Designing a nanobody against a DUF1890 domain-containing protein

The target is a DUF1890 domain-containing protein from the Stenosarchaea group of archaea. The site addressed here combines loops with parts of helices and strands, offering hydrophobic patches, charged side chains and exposed backbone.

Target sequence: MPIPNGLTDALIVLGCPESSVQTAITLYLANKLKKEKIRVVVAGTRSAVNLIKVSDFERNYVDETVDLDRCIEDLAEKRIDFDLCFVFVHKDAGISYLATMHSISDAQLFAIVSGGDAEAFESMIDFECEKIVAKTSHNPIPLKKRIDQVITWDV

Starting nanobody (VHH) sequence: EVQLVESGGGVVQPGGSLRLSCAASGFNFPLSRMSWVRQAPGKGPEWVSWIHGLVVEGFYADSVKGRFTISRDNSKNTLYLQMNSLRPEDTALYYCARDRKFRKENVIDYSSQGTLVTVSS

This is the structural model for those sequences.
């Protein structure tokens, strides 16, 4: 399906639910994307998604939450696609999901890399990908600053 | 109606610089992926630089990394390509394009007519 005249759909792929900055950054991104009139879908495991649902109970920021395995299947079968895809990278699994999205989606890909090993994970990304990297484990502010440096919000 | 109008081409000596501009109208420029594409005589198109919607920094082909800089000014709906340290192999017709990915390939929706850049001593 052709994308008309801009960006309309974004996917945020959650990593491990115990990442202390993930929920905050997801809601920040969703708010900024909503202001650009971009629909936001969040994919993850049940535990990670439930943290988003509780934090955005009235659906003010996130338009839809989906199971990650179902989302990957739908992408691989070309039933859906997205214009933007953000993938949280805190552990090895995040690198695997990032590579998977690079392979099965045409989306503009963003890696949101954090934690003590952030620089090592950044170096493992050898394909075209926007990189949002901060060596932070608990404080979302460094990641928020990097998002604002990489992305030009027109609102 | 979509329009892309480029300017800034010309003849320059090796080591010189040129700045190409591309004025855009008729679409949502700030959210669009934009590219600079060149075509040398007898060769296929080469994407030398591209910049996605919403982002500050662009991407570059290895052949131009460190020498060319893509930028956009959303307030003027204008795309730029700063070309420094030009070499004879940079000689080509340069055009700007609005493009997208489809099944992992670049597909041009619209392009400008192109401006010739000649690098020779």
């Amino acid at each position: 399906m052709p994308i008309p005249n801009g960006l309309t759909d974004a996917l945020i792929v959650l990593g491990c639910p115990e990442s202390s900055v993930q929920t905050a950054i997801t809601l920040y991104l969703a708010n900024k994307l909503k202001k650009e009139k971009i629909r936001v879908v969040v994919a993850g495991t049940r535990s990670a998604v439930n943290l988003i649902k509780v934090s955005d109970f009235e659906r003010n920021y996130v338009d839809e939450t989906v199971d990650l395995d179902r989302c990957i299947e739908d992408l691989a079968e070309k039933r859906i696609d997205f214009d933007l895809c953000f993938v949280f990278v805190h552990k090895d699994a995040g690198i695997s999901y990032l590579a998977t999205m690079h392979s099965i989606s045409d989306a503009q890909l963003f890696a949101i890399v954090s934690g003590g090993d952030a620089e090592a994970f950044e170096s493992m990304i050898d394909f075209e990908c926007e990189k949002i990297v901060a060596k932070t484990s608990h404080n979302p502010i460094p990641l928020k600053k990097r998002i604002d440096q990489v992305i030009t919000w027109d609102v | 109606e979509v329009q892309l109008v480029e300017s800034g081409g010309g003849v320059v000596q090796p080591g010189g610089s040129l700045r190409l501009s591309c004025a855009a109208s008729g679409f949502n420029f700030p959210l669009s992926r934009m590219s600079w594409v060149r075509q040398a005589p007898g060769k296929g198109p080469e994407w030398v630089s591209w910049i996605h919607g919403l982002v500050v920094e662009g991407f570059y082909a290895d052949s131009v990394k460190g020498r060319f800089t893509i930028s956009r000014d959303n307030s003027k709906n204008t795309l730029y390509l700063q070309m420094n340290s030009l070499r004879p192999e940079d000689t080509a017709l340069y055009y700007c394009a609005r493009d997208r990915k489809f099944r992992k390939e670049n597909v041009i929706d619209y392009s400008s007519q192109g401006t010739l850049v000649t690098v020779s001593s």

All structures and binding changes described here are computed predictions, not laboratory observations. Each round ranks a variant against the best design so far. Mutations are always in the binder, and target residues are labelled as such.

Round 1. Problem: Binder V55 rests against target F110 and E130. If you try V55->S, what outcome for binding do you anticipate? Solution: A large predicted decline, so the starting design stays. The variant cannot be placed reliably on the target. Serine probably gives up valine's nonpolar packing without enough compensation in this sequence.

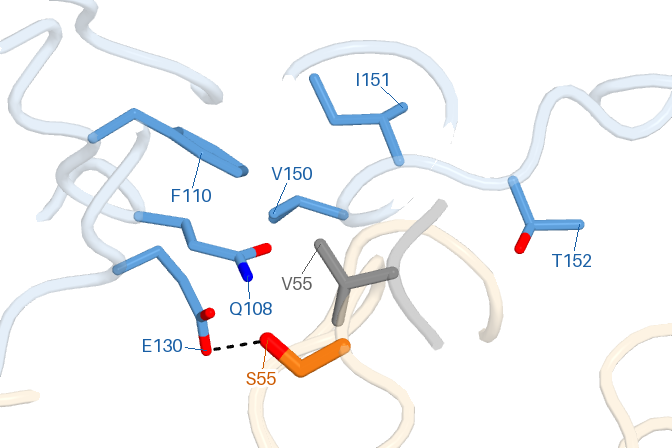
V55->S near target F110 and E130, with the old side chain gray, the new one orange and target residues blue. Throughout, dashed lines are the polar contacts of just the one model drawn; the text goes by what most predictions agree on, which may be fewer bonds.

Round 2. Problem: Binder L31 and L54 both touch target L7, L54 also forms a backbone hydrogen bond with target T152, and binder F102 grazes target M1 and D106. Is L31->A/L54->F/F102->N expected to bind worse than the best design so far? Solution: Yes, far worse, with no dependable bound structure. Shrinking one leucine and enlarging the other may spoil their fit, but the three effects cannot be separated.

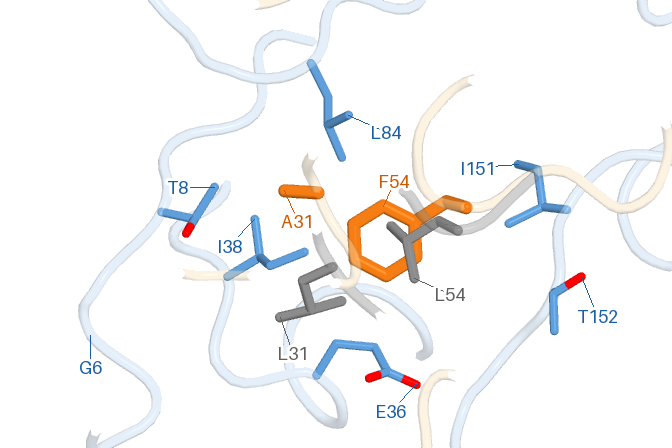
L54->F and L31->A, with target residues including I38, L84 and T152.

Round 3. Problem: Binder H52 lies against target Q108 and hydrogen-bonds to target E128. Does H52->K undermine what the design already does well? Solution: Yes, predicted binding falls sharply, and the binder's placement becomes uncertain. Although lysine could pair with glutamate, its flexible chain is probably a poor substitute for a flat ring here.

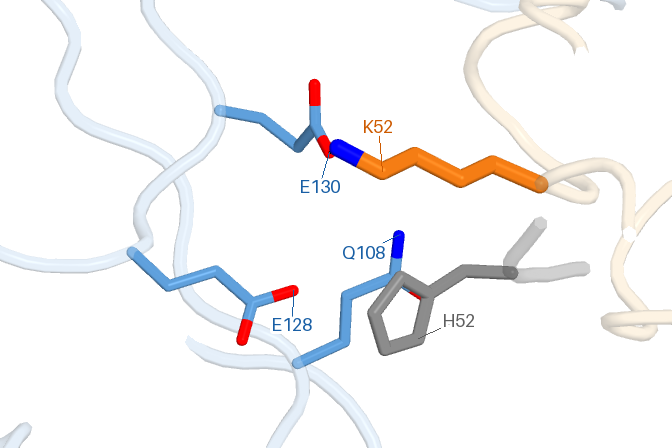
H52->K beside target Q108, E128 and E130.

Round 4. Problem: Binder H52 meets target Q108 and E128, binder L54 meets target L7 and T152, and binder V55 meets target F110 and E130. Suppose you introduce H52->F/L54->I/V55->S. What happens to binding? Solution: It is predicted to decrease greatly, and no trustworthy complex emerges. V55->S does comparable harm alone, so this says little about the other two mutations.

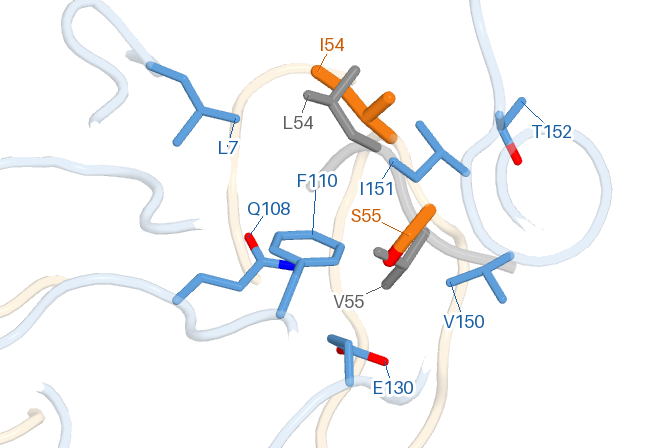
L54->I and V55->S laid onto the earlier pose, near target L7, F110 and E130.

Round 5. Problem: Binder K104 hydrogen-bonds to the backbone of target H102 and S105, and through its own backbone to target D106. Binder F102 only brushes the target, while V55 leans on target F110 and E130. What do you anticipate from V55->S/F102->R/K104->G? Solution: A steep decline in predicted binding, with no reliable contacts to inspect. Glycine removes the lysine's hydrogen-bonding side chain, but V55->S could account for the result by itself.

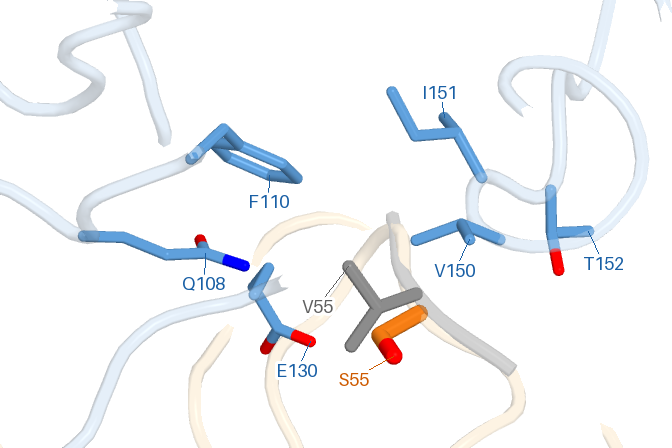
V55->S laid onto the earlier pose, near target F110, E130 and V150.

Round 6. Problem: Binder G26 and N28 make no lasting contact, whereas V55 touches target F110 and E130. Is G26->N/N28->T/V55->K predicted to bind worse than the best design so far? Solution: Yes, much worse, and its bound arrangement is unresolved. Lysine may fit badly beside the target's aromatic ring despite the nearby glutamate, though the other mutations could contribute.

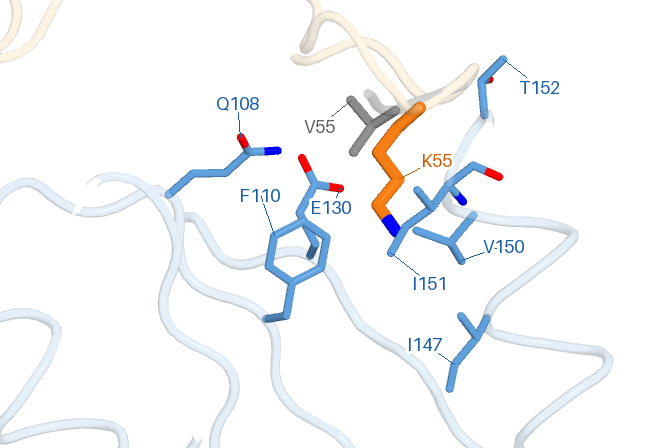
V55->K laid onto the earlier pose, near target F110, E130 and I147.

Round 7. Problem: Binder H52 contacts target Q108 and E128, binder V56 pairs backbones with target V150, and binder F59 covers target E128 and E130. Does H52->S/V56->I/F59->G undermine this interface? Solution: Yes, severely in the prediction, and the starting design still leads. No convincing complex is found. Removing two rings plausibly strips away packing around target E128, although no mutation is tested separately here.

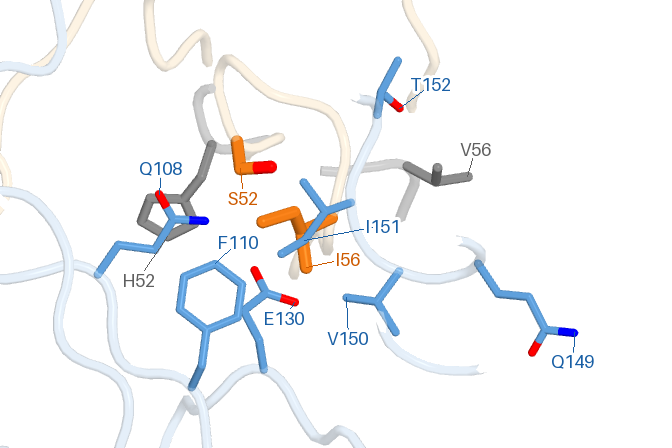
V56->I and H52->S laid onto the earlier pose, near target Q108, E130 and V150.

Round 8. Problem: Binder P30 has no persistent contact with the target. If you introduce P30->R, what happens to binding? Solution: Predicted binding increases, and the mutation is carried forward. R30 forms a salt bridge with target E36, hydrogen-bonds to the backbone of target T152 and lies against target D154. Meanwhile, binder H52 gains contact with target L84 and loses its hydrogen bond to target E128. Arginine's length and positive charge probably let it reach an acidic patch that proline leaves unused.

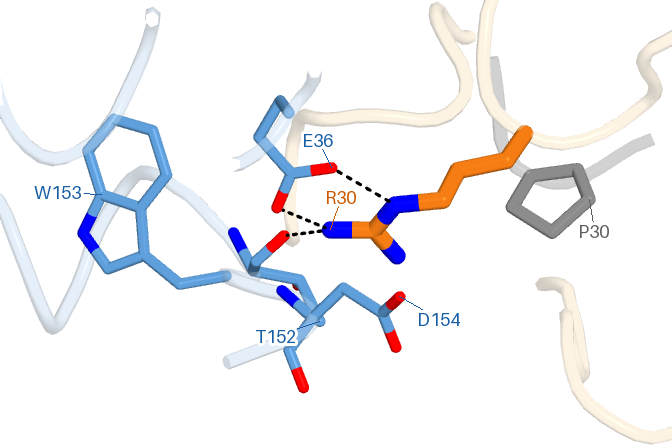
P30->R with target E36, T152, W153 and D154.

Round 9. Problem: Binder F59 lies across target E128, C129 and E130. Binder K101 touches target D106, which also hydrogen-bonds to the backbone of binder R103. What outcome do you expect from F59->T/K101->T/R103->K? Solution: A large predicted decline, leaving no credible bound structure. The short threonines may sacrifice both aromatic packing and a positive charge near target D106, but the blame cannot be assigned to one mutation.

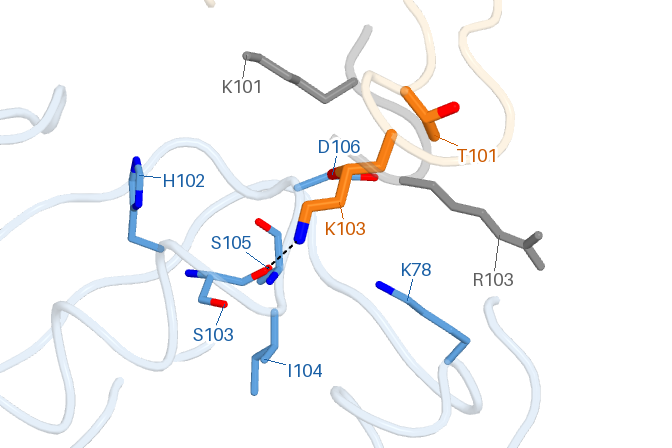
R103->K and K101->T near target K78, S105 and D106.

Round 10. Problem: Binder H52 now rests on target L84. Is the H52->F variant worse at binding than the best design so far? Solution: No, it is predicted to be better, and F52 is kept alongside R30. The new ring presses against target Q108 and E128. Binder L31 and L54 gain packing with target L7, and the backbone of binder G53 hydrogen-bonds to target Q108. Phenylalanine may seat the loop better by covering the nonpolar stems of those polar side chains.

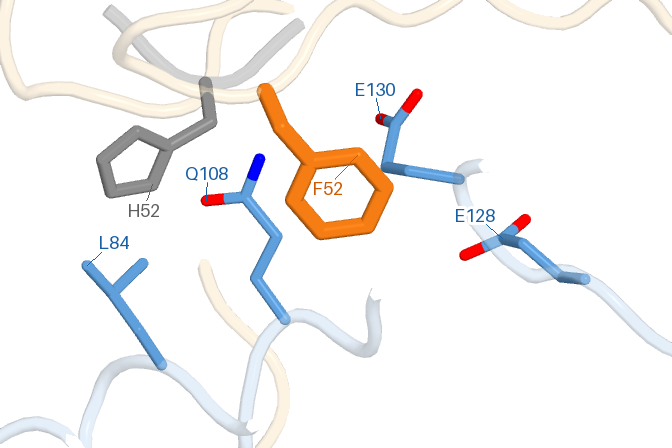
H52->F among target L84, Q108, E128 and E130.

Round 11. Problem: Binder R98 hydrogen-bonds to the backbone of target P4, which binder R100 only skims. The backbone of binder R103 bonds to target D106. Does R98->A/R100->W/R103->K undermine the best design so far? Solution: Yes, predicted binding is far poorer, with no well-defined placement. Losing the R98 hydrogen bond or adding a bulky tryptophan could matter. R103->K also appears in round 9, but neither round isolates it.

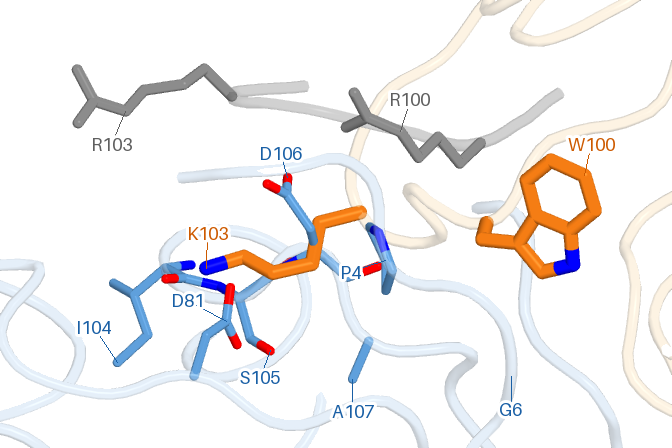
R103->K and R100->W laid onto the earlier pose, near target P4, D81 and D106.

Round 12. Problem: Binder L54 nestles against target L7 and L84 and pairs backbones with target T152. You introduce L54->F. What happens to binding? Solution: It is predicted to decrease greatly, so leucine stays. F54 keeps those contacts and also reaches target L33, E36, I38, I151 and W153, while binder R30 loses a salt bridge it has by now formed with target D154. The ring may crowd this pocket and disturb its neighbors. Touching more residues need not mean fitting better.

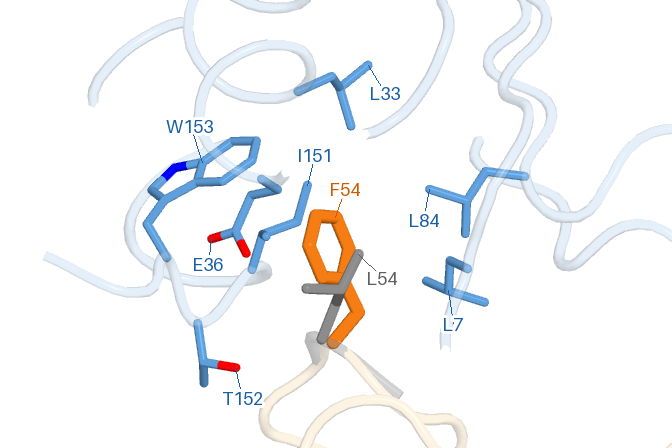
L54->F among target L7, L33, L84, I151 and W153.

Round 13. Problem: Binder W50 both covers and hydrogen-bonds to target E128. If you try W50->N, what do you anticipate? Solution: A large decline in predicted binding. N50 scarcely reaches target E128, binder F52 shifts from that residue toward target L84, and binder G53 loses its bond to target Q108. Binder L31 trades target L7 for T8, and binder K104 gains contact with target S103. The broad tryptophan ring probably helps hold the surrounding interface in position.

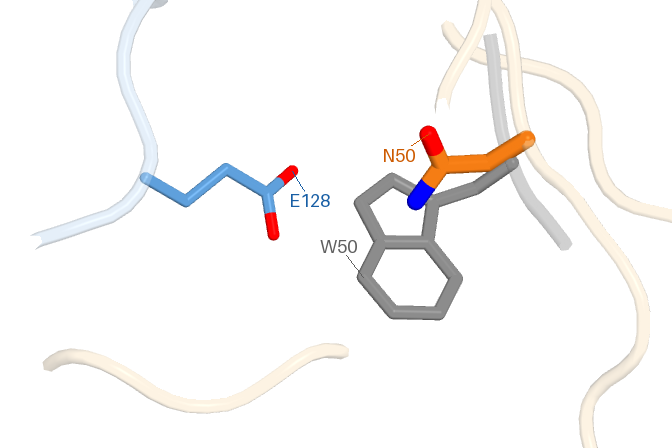
W50->N beside target E128.

Round 14. Problem: Binder R30 forms salt bridges with target E36 and D154 and bonds to the backbone of target T152. Binder F52 touches target Q108 and E128, and binder R100 grazes target P4. Is R30->K/F52->Y/R100->Y worse at binding? Solution: No, the two are predicted to be comparable, and the best design so far is retained. K30 keeps only the bridge to target E36, Y52 adds a hydrogen bond to target E128, and Y100 meets target P2. Elsewhere, binder F59 gains target C129, while binder L54 and D109 lose target L84 and I3, respectively. Gains and losses may roughly cancel.

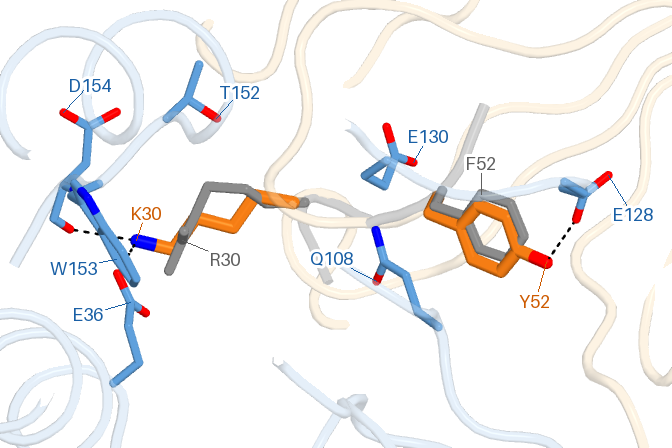
R30->K and F52->Y with target E36, Q108, E128 and D154.

Round 15. Problem: Binder F52 sits against target Q108 and E128, binder V55 sits against target F110 and E130, and binder E57 only brushes that last glutamate. Does F52->H/V55->S/E57->N undermine what the design already does well? Solution: No, it is predicted to build on it, and all three mutations are kept. S55 and N57 both hydrogen-bond to target E130, while H52 touches target Q108 and bonds to target E128. Binder F59 gains target C129, and binder L54 loses target L84. Replacing E57 may relieve charge repulsion and let serine join a polar network. Still, no mutation earns sole credit, and this variant differs from that of round 1 by both R30 and N57.

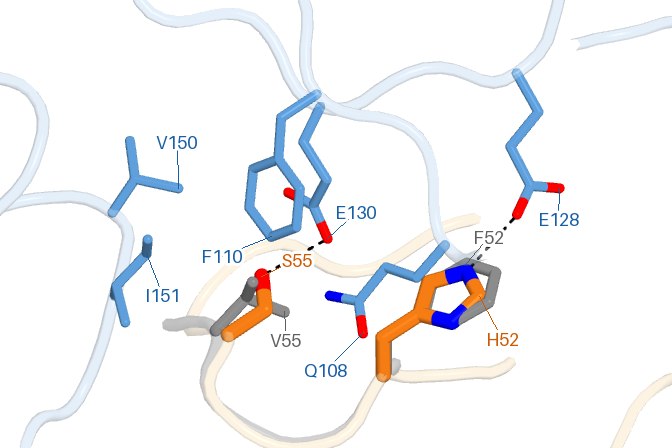
V55->S and F52->H near target Q108, F110, E128 and E130.

The best design overall comes from round 15 and is predicted to bind far better than the start. Its net mutations are P30->R/V55->S/E57->N, since position 52 returns to histidine.

Final sequence: EVQLVESGGGVVQPGGSLRLSCAASGFNFRLSRMSWVRQAPGKGPEWVSWIHGLSVNGFYADSVKGRFTISRDNSKNTLYLQMNSLRPEDTALYYCARDRKFRKENVIDYSSQGTLVTVSS

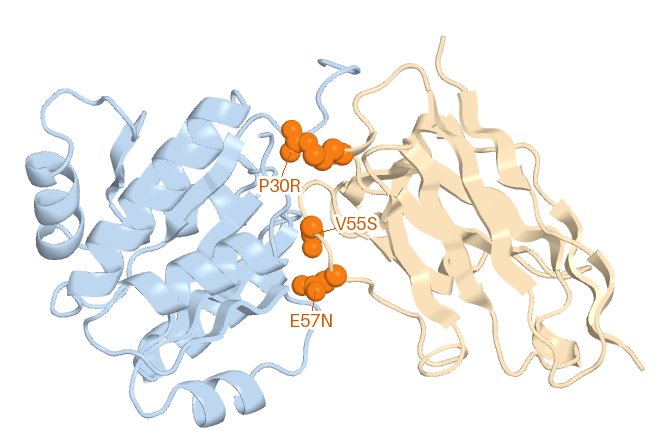
The whole final complex, with the target pale blue, the binder pale orange and side chains that differ from the start as orange spheres.

The predictions favor a binder that meets this target's acidic groups in several ways. At position 30 they favor a long, positive side chain, with arginine reaching both target E36 and D154. Around target Q108 and E128 they favor rings: tryptophan at 50, histidine or phenylalanine (possibly tyrosine) at 52, and probably phenylalanine at 59. Beside target E130, neutral hydrogen-bond donors at 55 and 57 suit the final design, although serine at 55 fares badly in the starting sequence.

Leucine suits position 54, sharing target L7 with binder L31, while binder positions 54 and 56 pair backbones with target T152 and V150. Binder K101, R103 and K104 hold the region around target D106, though their individual worth is untested. The predictions argue against phenylalanine at 54, lysine at 52 and asparagine at 50, and against judging a mutation by opposite charges or added contacts alone.